Designing a minibinder for a Pleomorphomonas GST N-terminal domain-containing protein

The starting design is an 88-residue helical minibinder that meets its target, a GST N-terminal domain-containing protein from Pleomorphomonas, mainly through its first, third and fourth helices. Every structure and binding outcome here is computed, and none has been measured.

Target: MSLISENPVLFVKHGCPFCLKVRLYLLEAGLIDTVTLRESRSPEEEDAMKAELSPHLAKVSYPTLRLGDTYMTESDDIIAHFVKEGGPAPAQLPTFQAYVDGPFKQLLALYKENAELKQGA

Starting design: SSKELRKMMKEVLNAMVESPSAFKKKLKELVKKLKEEVPSEEMKKFFEEKGEDFYDYYKNGDFDKSLDAFEEFDEKFMEFLEELEKNN

Here is the predicted structure of the unmutated complex.
């Protein structure tokens, strides 16, 4: 008889571009079904997720990956975990690269420009 | 010096586009330098806490709140630079 181990749990906030970065990696890598996805879609769900995570994190953030009894934050660290476990290198994933090098980078550039305008205001 | 601090702030803003880890690193370096140069413990705590807010909201994709934290940080940063530039 084999024991079925619990899937890693990925906690995400709806609309978060760093969360989308991890989800897109897992989807294109063929790994999305190896995680249980927990997404905040309402204030009630967000409150419930914060209550679950707050005992384990100094500050609740998204995305967060639960691995058994441990919790990992930072989207790039989460992706690196799956690469280390045998997932494809992100460079091998053209749709992932198109997002990271395209709209994701453009969003961050607009964010920087907004910060610079506030310095000038 | 005022010149060095201005350069470090430009590096922080440039790193925001590069990656979260680069941004965090450059911001921590700026905060460390500010803590060495500001005279009061109150101001050291301010830059540390507001810097953490700036980064934490950024990595969560809450860019409006991140920009608010940055605006508060930058206001005090510029006030301090003006004080440094007074030679008498």
């Amino acid at each position: 008889m084999s024991l079925i181990s619990e899937n890693p749990v990925l906690f995400v906030k709806h609309g978060c571009p760093f969360c989308l970065k991890v989800r897109l990696y897992l989807l294109e890598a063929g790994l999305i079904d190896t995680v249980t996805l927990r997404e905040s879609r309402s204030p009630e769900e967000e409150d419930a997720m914060k209550a679950e995570l707050s005992p384990h994190l100094a500050k609740v953030s998204y995305p967060t990956l639960r691995l058994g009894d441990t919790y990992m934050t930072e989207s790039d660290d989460i992706i690196a975990h799956f690469v280390k476990e045998g997932g494809p290198a992100p460079a091998q994933l053209p749709t992932f690269q198109a997002y990271v090098d395209g709209p994701f980078k453009q969003l961050l550039a607009l964010y920087k420009e907004n910060a610079e305008l506030k310095q000038g205001a | 010096s005022s010149k060095e601090l201005r350069k470090m702030m430009k590096e922080v803003l440039n790193a925001m586009v590069e990656s979260p880890s680069a941004f965090k690193k450059k911001l921590k370096e700026l905060v460390k330098k500010l803590k060495e140069e500001v005279p009061s413990e109150e101001m050291k705590k301010f830059f540390e806490e507001k810097g953490e807010d700036f980064y934490d909201y950024y990595k969560n994709g809450d860019f409006d709140k991140s920009l608010d934290a940055f605006e508060e940080f930058d206001e005090k940063f510029m006030e301090f630079l003006e004080e440094l530039e007074k030679n008498n």

The binder's Tyr58 and Phe63 rest against the target's Phe18 and Tyr111. Its first and fourth helices lie along the target's helical stretch from Lys105 to Gln119, while its third reaches loops bearing the target's Lys59, Ser61 and Glu74. Changes name binder positions, and each variant is built on and compared with the best design so far, the incumbent.

1. True or false: R6K with Y58F makes a weaker binder. True, it is predicted to be far weaker, with no reliable placement on the target. The binder's Arg6 has no steady contact, whereas its Tyr58 lies against the target's Phe18, Leu108 and Tyr111. Phenylalanine keeps the ring but drops the hydroxyl, making Y58F the likelier cause, although that hydroxyl has no evident partner.

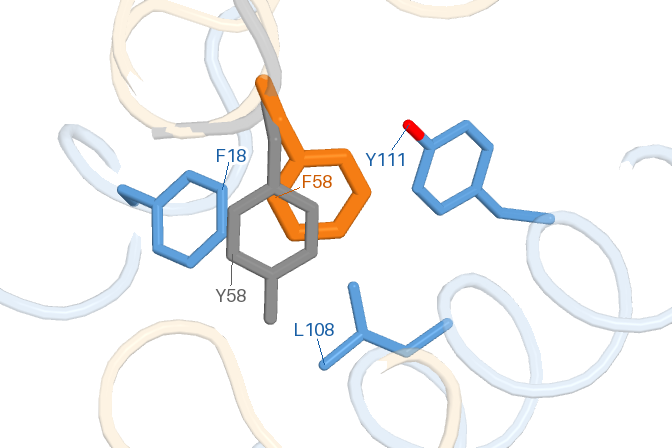
Y58F on the incumbent's pose near target Phe18, Leu108 and Tyr111, with the old side chain gray, the new one orange and target residues blue. In every panel, a dashed line is a polar contact in that particular model; a bond that most other predictions lack is treated as absent in the text.

2. How should Y55E with F63A rank against the incumbent? Far below it in predicted binding, with no dependable pose. The binder's Tyr55 hydrogen-bonds to the target's Glu74, which glutamate would tend to repel. The binder's Phe63 covers the target's Pro17, Phe18, Leu107 and Tyr111, a nonpolar patch that alanine would leave largely bare. Either could be responsible.

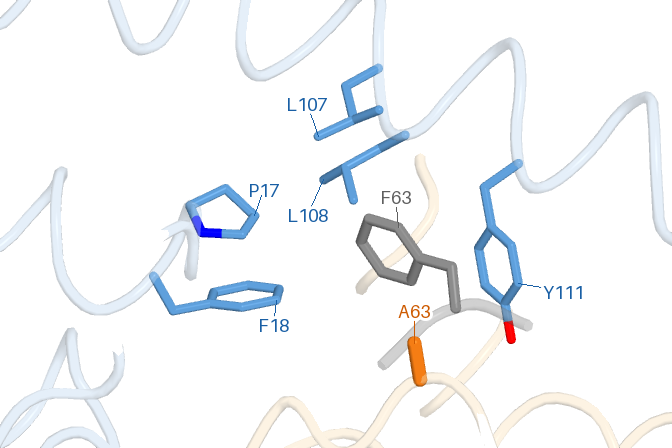
F63A on the incumbent's pose, facing target Pro17, Phe18, Leu107 and Tyr111.

3. Would L13Y with E18M help or hurt the interaction? Hurt, and badly, in a prediction that leaves the binder's position uncertain. In the first helix, the binder's Leu13 leans on the target's Lys112, and its Glu18 grazes the target's Lys105. Tyrosine may crowd the former, while methionine removes a negative charge near the latter.

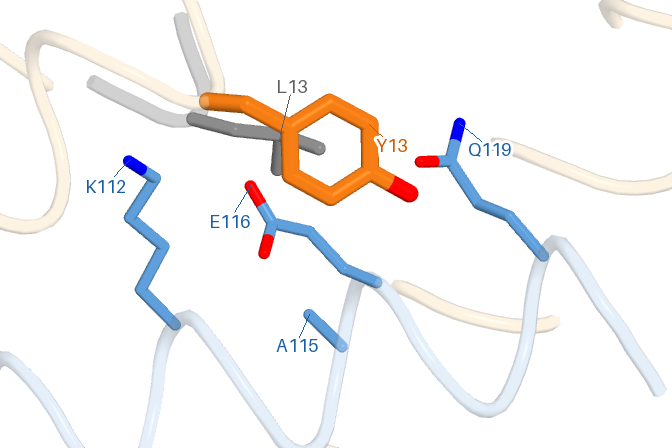
L13Y on the incumbent's pose, near target Lys112, Ala115 and Glu116.

4. Could K59V with N60W give a tighter hold? No, the modelled hold is looser, and the pose shifts. The binder's Lys59 and Asn60 both touched the target's Ser61; the lysine also formed a salt bridge with target Glu74, and the asparagine bonded to the backbone of target Tyr62. Now valine only brushes target Cys16, and tryptophan rests on target Lys13. The binder's Tyr55 also loses target Glu74, and its Phe63 loses target Phe18, suggesting that the polar links help position the whole face.

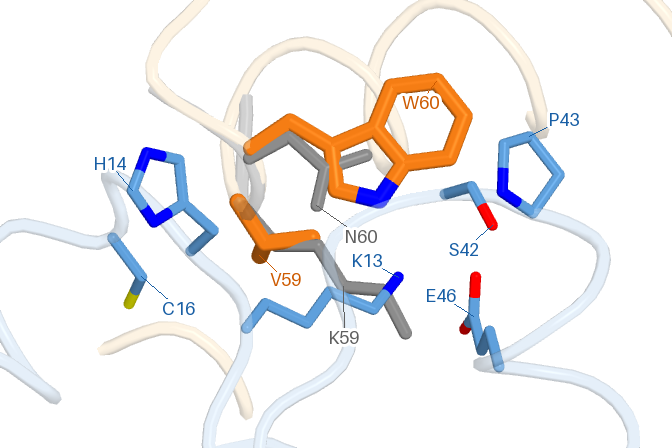
N60W and K59V near target Lys13, His14 and Cys16, with the old binder laid onto the new pose.

5. What do N60P and F63L do to affinity? Predicted affinity falls steeply, and no trustworthy pose emerges. Proline cannot reproduce the hydrogen bond from the binder's Asn60 to the backbone of target Tyr62, and it may distort the end of the third helix. Leucine stays nonpolar, but may fit the patch around target Phe18 less well than phenylalanine.

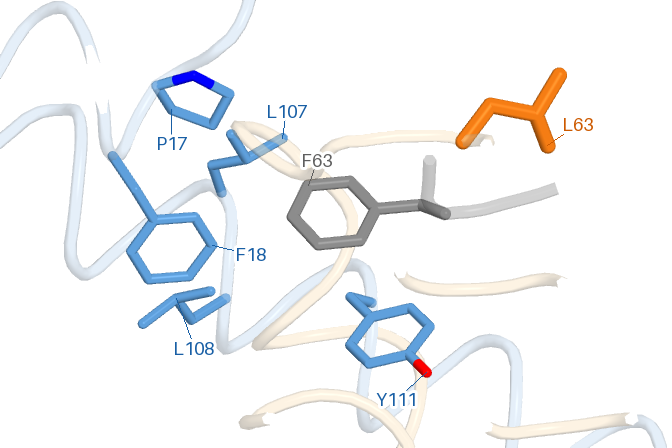
F63L on the incumbent's pose, beside target Phe18, Leu107 and Tyr111.

6. How would you characterise Y58F with K59R? Very unfavourable: predicted binding suffers, and the docking is unresolved. Arginine keeps the charge with which the binder's Lys59 pairs with target Glu74, though its broader tip may fit differently. Y58F again accompanies a conservative partner and a large loss, which adds to the suspicion that the hydroxyl matters.

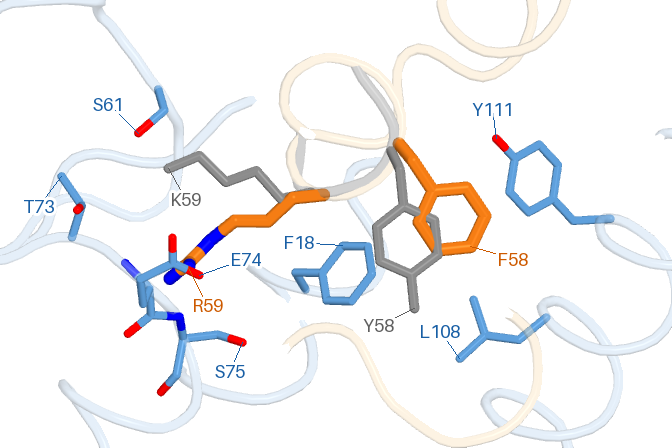
K59R and Y58F on the incumbent's pose, with target Phe18, Ser61, Glu74 and Tyr111.

7. True or false: F63E with F70I weakens binding. True, the prediction is much weaker and offers no firm pose. Glutamate would put a charge against the nonpolar patch around target Phe18, where shedding water is costly. Isoleucine, shorter and branched, may not span target Ala115 and Gln119 as the binder's Phe70 does from the fourth helix.

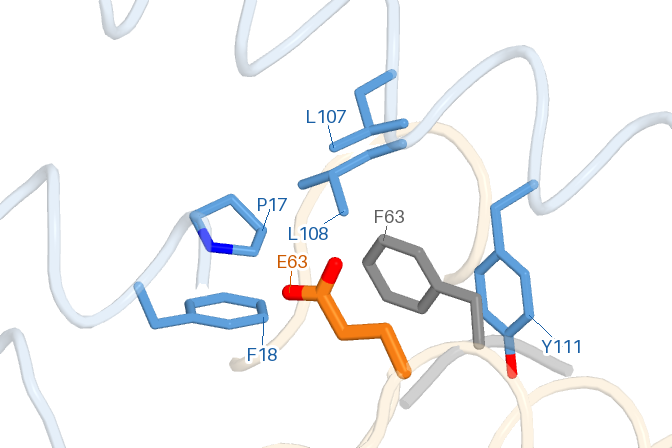
F63E on the incumbent's pose, facing target Pro17, Phe18 and Leu107.

8. Where should L13E with F63Y rank? Well below the incumbent in computed binding, without a credible placement. Glutamate might seem to suit target Lys112, but it sacrifices the nonpolar surface that the binder's Leu13 sets against that residue. Tyrosine keeps the ring at binder position 63 while adding a hydroxyl that the nonpolar patch may not accommodate.

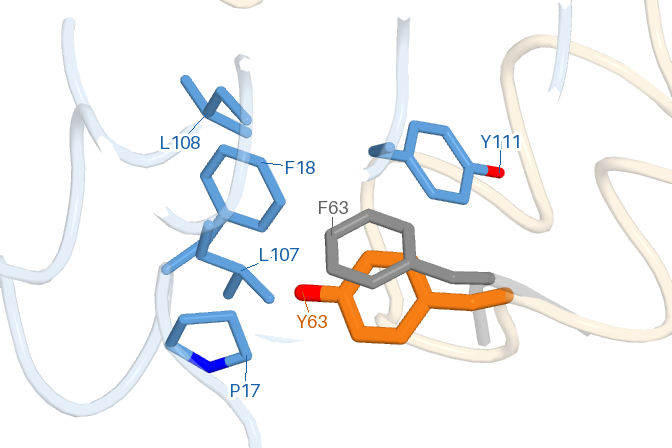
F63Y beside target Pro17, Phe18, Leu107 and Tyr111.

9. Would Y55R with F63H help or hurt? They are predicted to hurt severely, leaving the arrangement in doubt. Arginine could in principle pair with target Glu74, but need not reach it as the binder's Tyr55 does. Histidine offers a smaller, more polar ring than the binder's Phe63, probably a poor match for target Phe18 and Leu107.

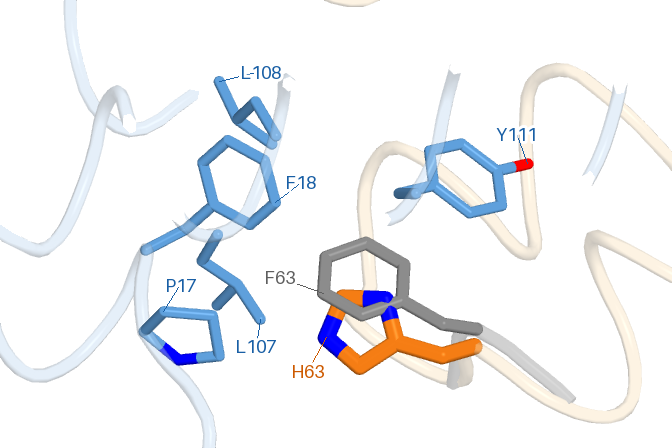
F63H on the incumbent's pose, near target Phe18, Leu107 and Tyr111.

10. Could Y58F with F70R tighten the hold? No, the expected hold is far looser, with no settled pose. Arginine replaces the binder's ring on target Ala115 and Gln119 with a positive charge near target Lys118. That could be costly in itself, so the recurring Y58F still cannot take sole blame.

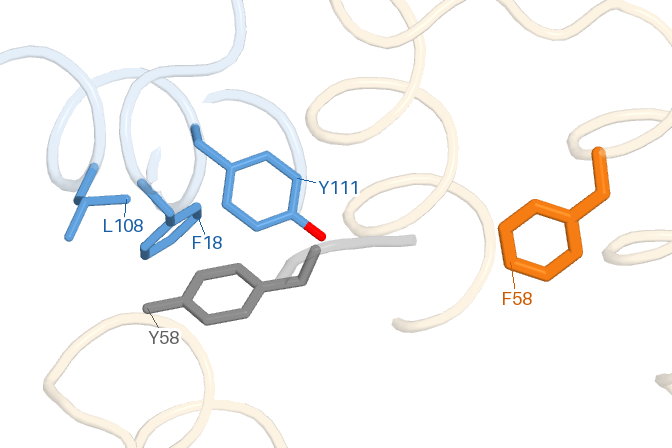
Y58F on the incumbent's pose, against target Phe18, Leu108 and Tyr111.

11. How do M16Q and F63M affect affinity? Computed affinity drops sharply, and the complex is poorly defined. The binder's Met16 lies against target Tyr111 and Lys112, and glutamine makes that spot polar. Methionine at binder position 63 loses the ring but remains nonpolar and flexible, so the damage may come largely from M16Q.

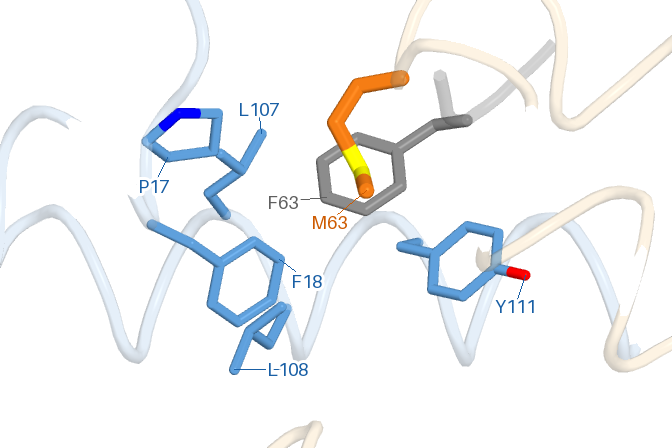
F63M on the incumbent's pose, near target Pro17, Phe18 and Tyr111.

12. What is the effect of V17M with F70M? Unfavourable: modelled binding suffers. The binder's Val17 touched target Lys105 and Lys112; methionine keeps Lys112 and trades Lys105 for Leu108 and Ala109. The binder's Met70 keeps target Ala115 but exchanges Gln119 for Lys118. Binder Lys24 gains a salt bridge to target Glu74, while binder Leu13 leaves target Lys112. The new contacts apparently fail to repay the original fit.

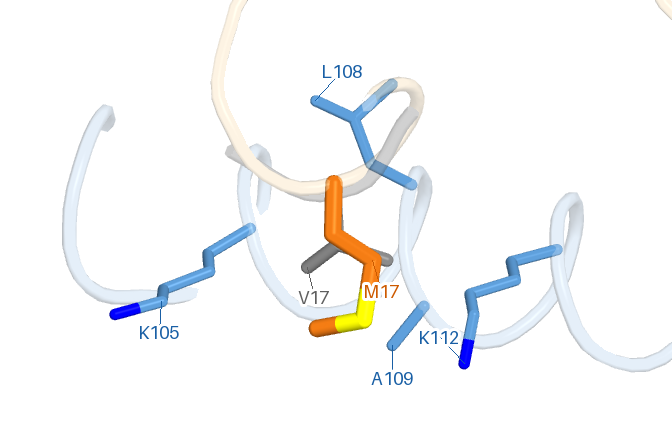
V17M among target Lys105, Leu108, Ala109 and Lys112.

13. True or false: V38A with K65E makes a weaker binder. False, it is predicted to be stronger, and it becomes the incumbent. Neither binder position 38, in a loop, nor 65, in the fourth helix, steadily touches the target before or after. Contacts do not explain the gain; an effect on the binder's fold or overall charge is possible.

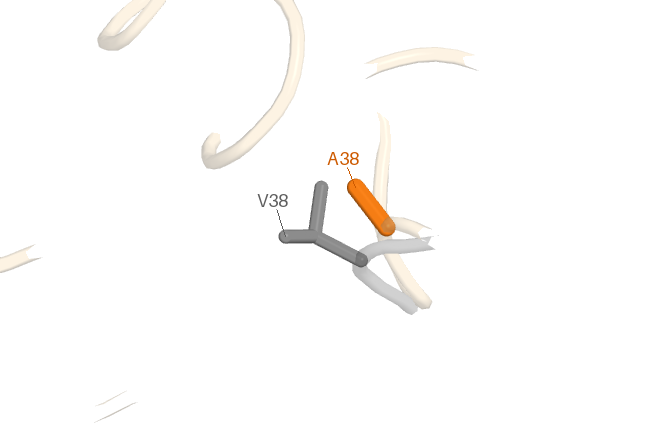
V38A, with no target residue close enough to be drawn.

14. How should G51A with F54Q rank against this incumbent? Far above it in predicted binding, so both changes are kept. The binder's Phe54 only skimmed target Tyr111, whereas glutamine hydrogen-bonds to it. Binder position 51 stays clear of the target, but alanine favours a helix more than glycine and may steady the third one. Binder Met16 also gains target Ala115, and binder Phe70 takes over target Lys118 from Leu67. The credit cannot be divided.

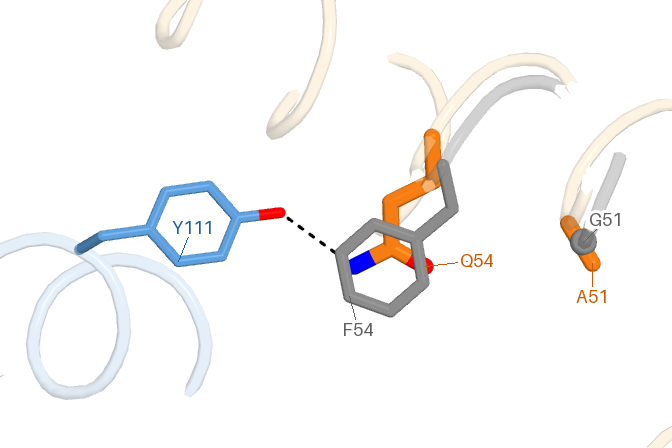
F54Q and G51A, shown with target Tyr111.

15. Would N60Y with D74Y help or hurt? Hurt greatly, says the prediction, which finds no convincing pose. The binder's Asn60 now touches target Ser61 and hydrogen-bonds to target Lys13 and Tyr62 through backbone atoms, while its Asp74 bonds to target Gln119. Bulky rings probably disrupt these short polar links.

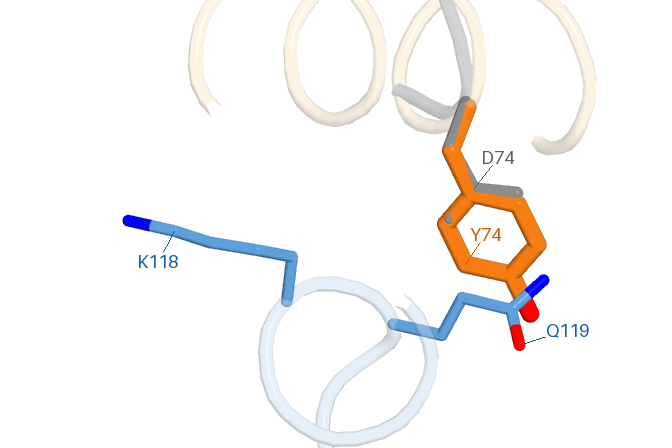
D74Y on the incumbent's pose, near target Lys118 and Gln119.

16. Could M16F with F63I give a tighter hold? No, the computed hold is much looser and the placement unreliable. The binder's Met16 fits against target Tyr111, Lys112 and Ala115, where a rigid ring may be awkward. Isoleucine branches near the backbone and may not reach across the patch under the binder's Phe63. Being nonpolar seems insufficient without the shape to match.

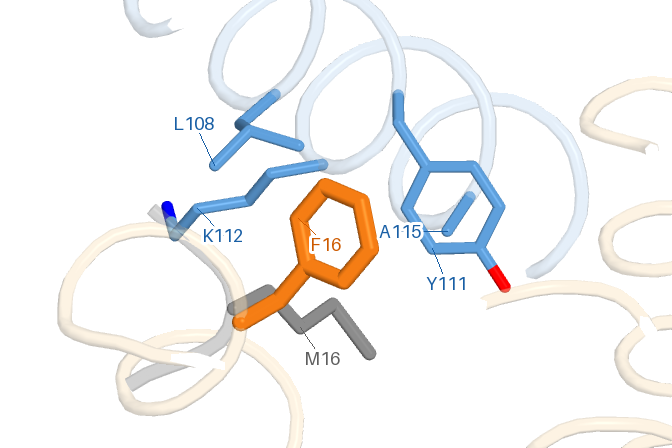
M16F beside target Leu108, Tyr111, Lys112 and Ala115.

17. What do E18W and D62N do to affinity? Predicted affinity decreases. Tryptophan at binder position 18 only grazes target Lys105, as glutamate did. In a binder loop, the salt bridge from Asp62 to target Lys13 becomes an ordinary hydrogen bond from asparagine. Target Lys118 also passes from binder Phe70 back to Leu67. Losing negative charges near target lysines plausibly explains the decline.

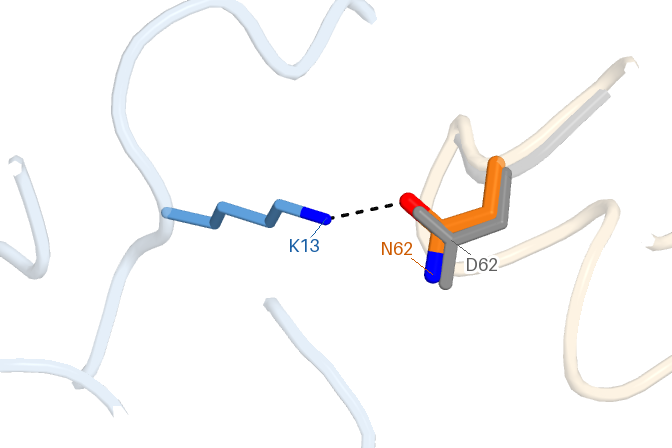
D62N, shown with target Lys13.

18. How would you characterise Y58F with K59E? Strongly unfavourable for modelled binding. The binder's Phe58 retains the contacts with target Phe18, Leu108 and Tyr111, but its Glu59 turns the salt bridge with target Glu74 into a meeting of like charges. Binder Val17, Asn60 and Phe70 also lose target Lys105, Lys13 and Lys118, respectively. Repulsion is the clearest explanation, though Y58F may contribute.

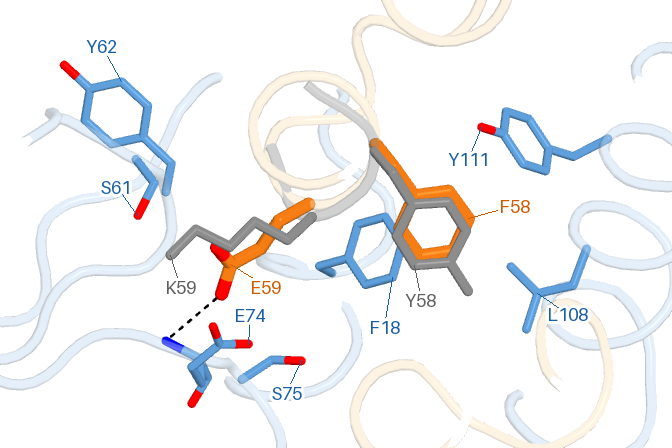
K59E and Y58F with target Phe18, Ser61, Glu74 and Tyr111.

19. True or false: D56Y with F63M weakens binding. False, predicted binding strengthens, and this variant becomes the incumbent. The binder's Asp56 touched target Lys59; tyrosine keeps that contact, adds target Ser61 and hydrogen-bonds to the backbone of target Val60. The binder's Met63 gives up target Pro17 but still covers Phe18, Leu107 and Tyr111, and target Lys118 moves from binder Phe70 to Leu67. Methionine is therefore tolerated in this setting, while the gain may owe more to tyrosine.

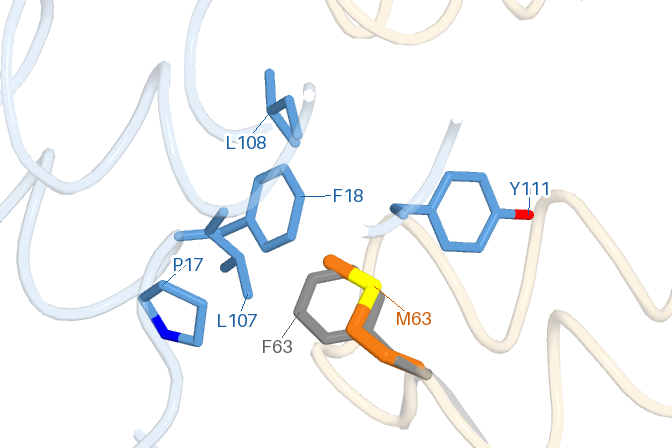
F63M among target Pro17, Phe18, Leu107 and Tyr111.

The best design overall carries V38A, G51A, F54Q, D56Y, F63M and K65E. It is predicted to bind far better than the start, with a confidently modelled interface.

Final design: SSKELRKMMKEVLNAMVESPSAFKKKLKELVKKLKEEAPSEEMKKFFEEKAEDQYYYYKNGDMDESLDAFEEFDEKFMEFLEELEKNN

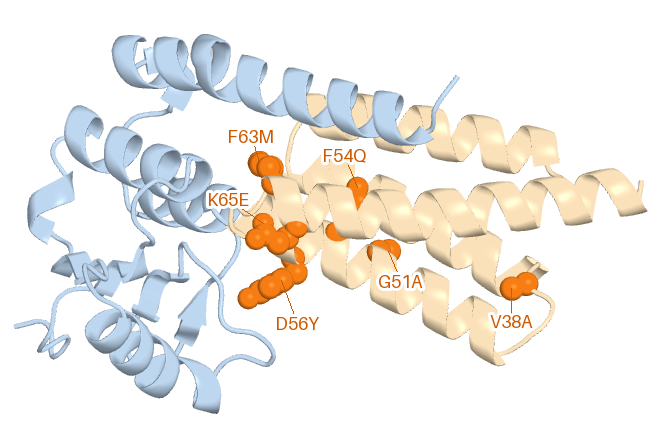
The final complex, with the target pale blue, the binder pale orange and side chains that differ from the start as orange spheres.

The predictions favour a binder that covers the target's Phe18, Leu107, Leu108 and Tyr111 with Tyr58 and a well-fitting nonpolar residue at 63, either phenylalanine or, in the final setting, methionine. Along the target's Lys105 to Gln119 stretch, they favour the binder's Met16, Val17, Leu67 and Phe70 for nonpolar contact, with Gln54 and Ser66 bonding to target Tyr111 and Asp74 to target Gln119.

The target's loops call for matched polar partners: binder Lys59 and Tyr55 for target Glu74, binder Asp62 for target Lys13, and binder Tyr56 and Asn60 for the backbone of target Val60 and Tyr62. Away from the interface, the binder's Ala38, Ala51 and Glu65 accompany predicted gains.

The predictions argue against negative charge facing target Glu74, bulky rings or proline at binder position 60, small, polar or branched residues at 63, and removing the hydroxyl at 58. Because every variant pairs two changes, these preferences remain inferences about individual residues.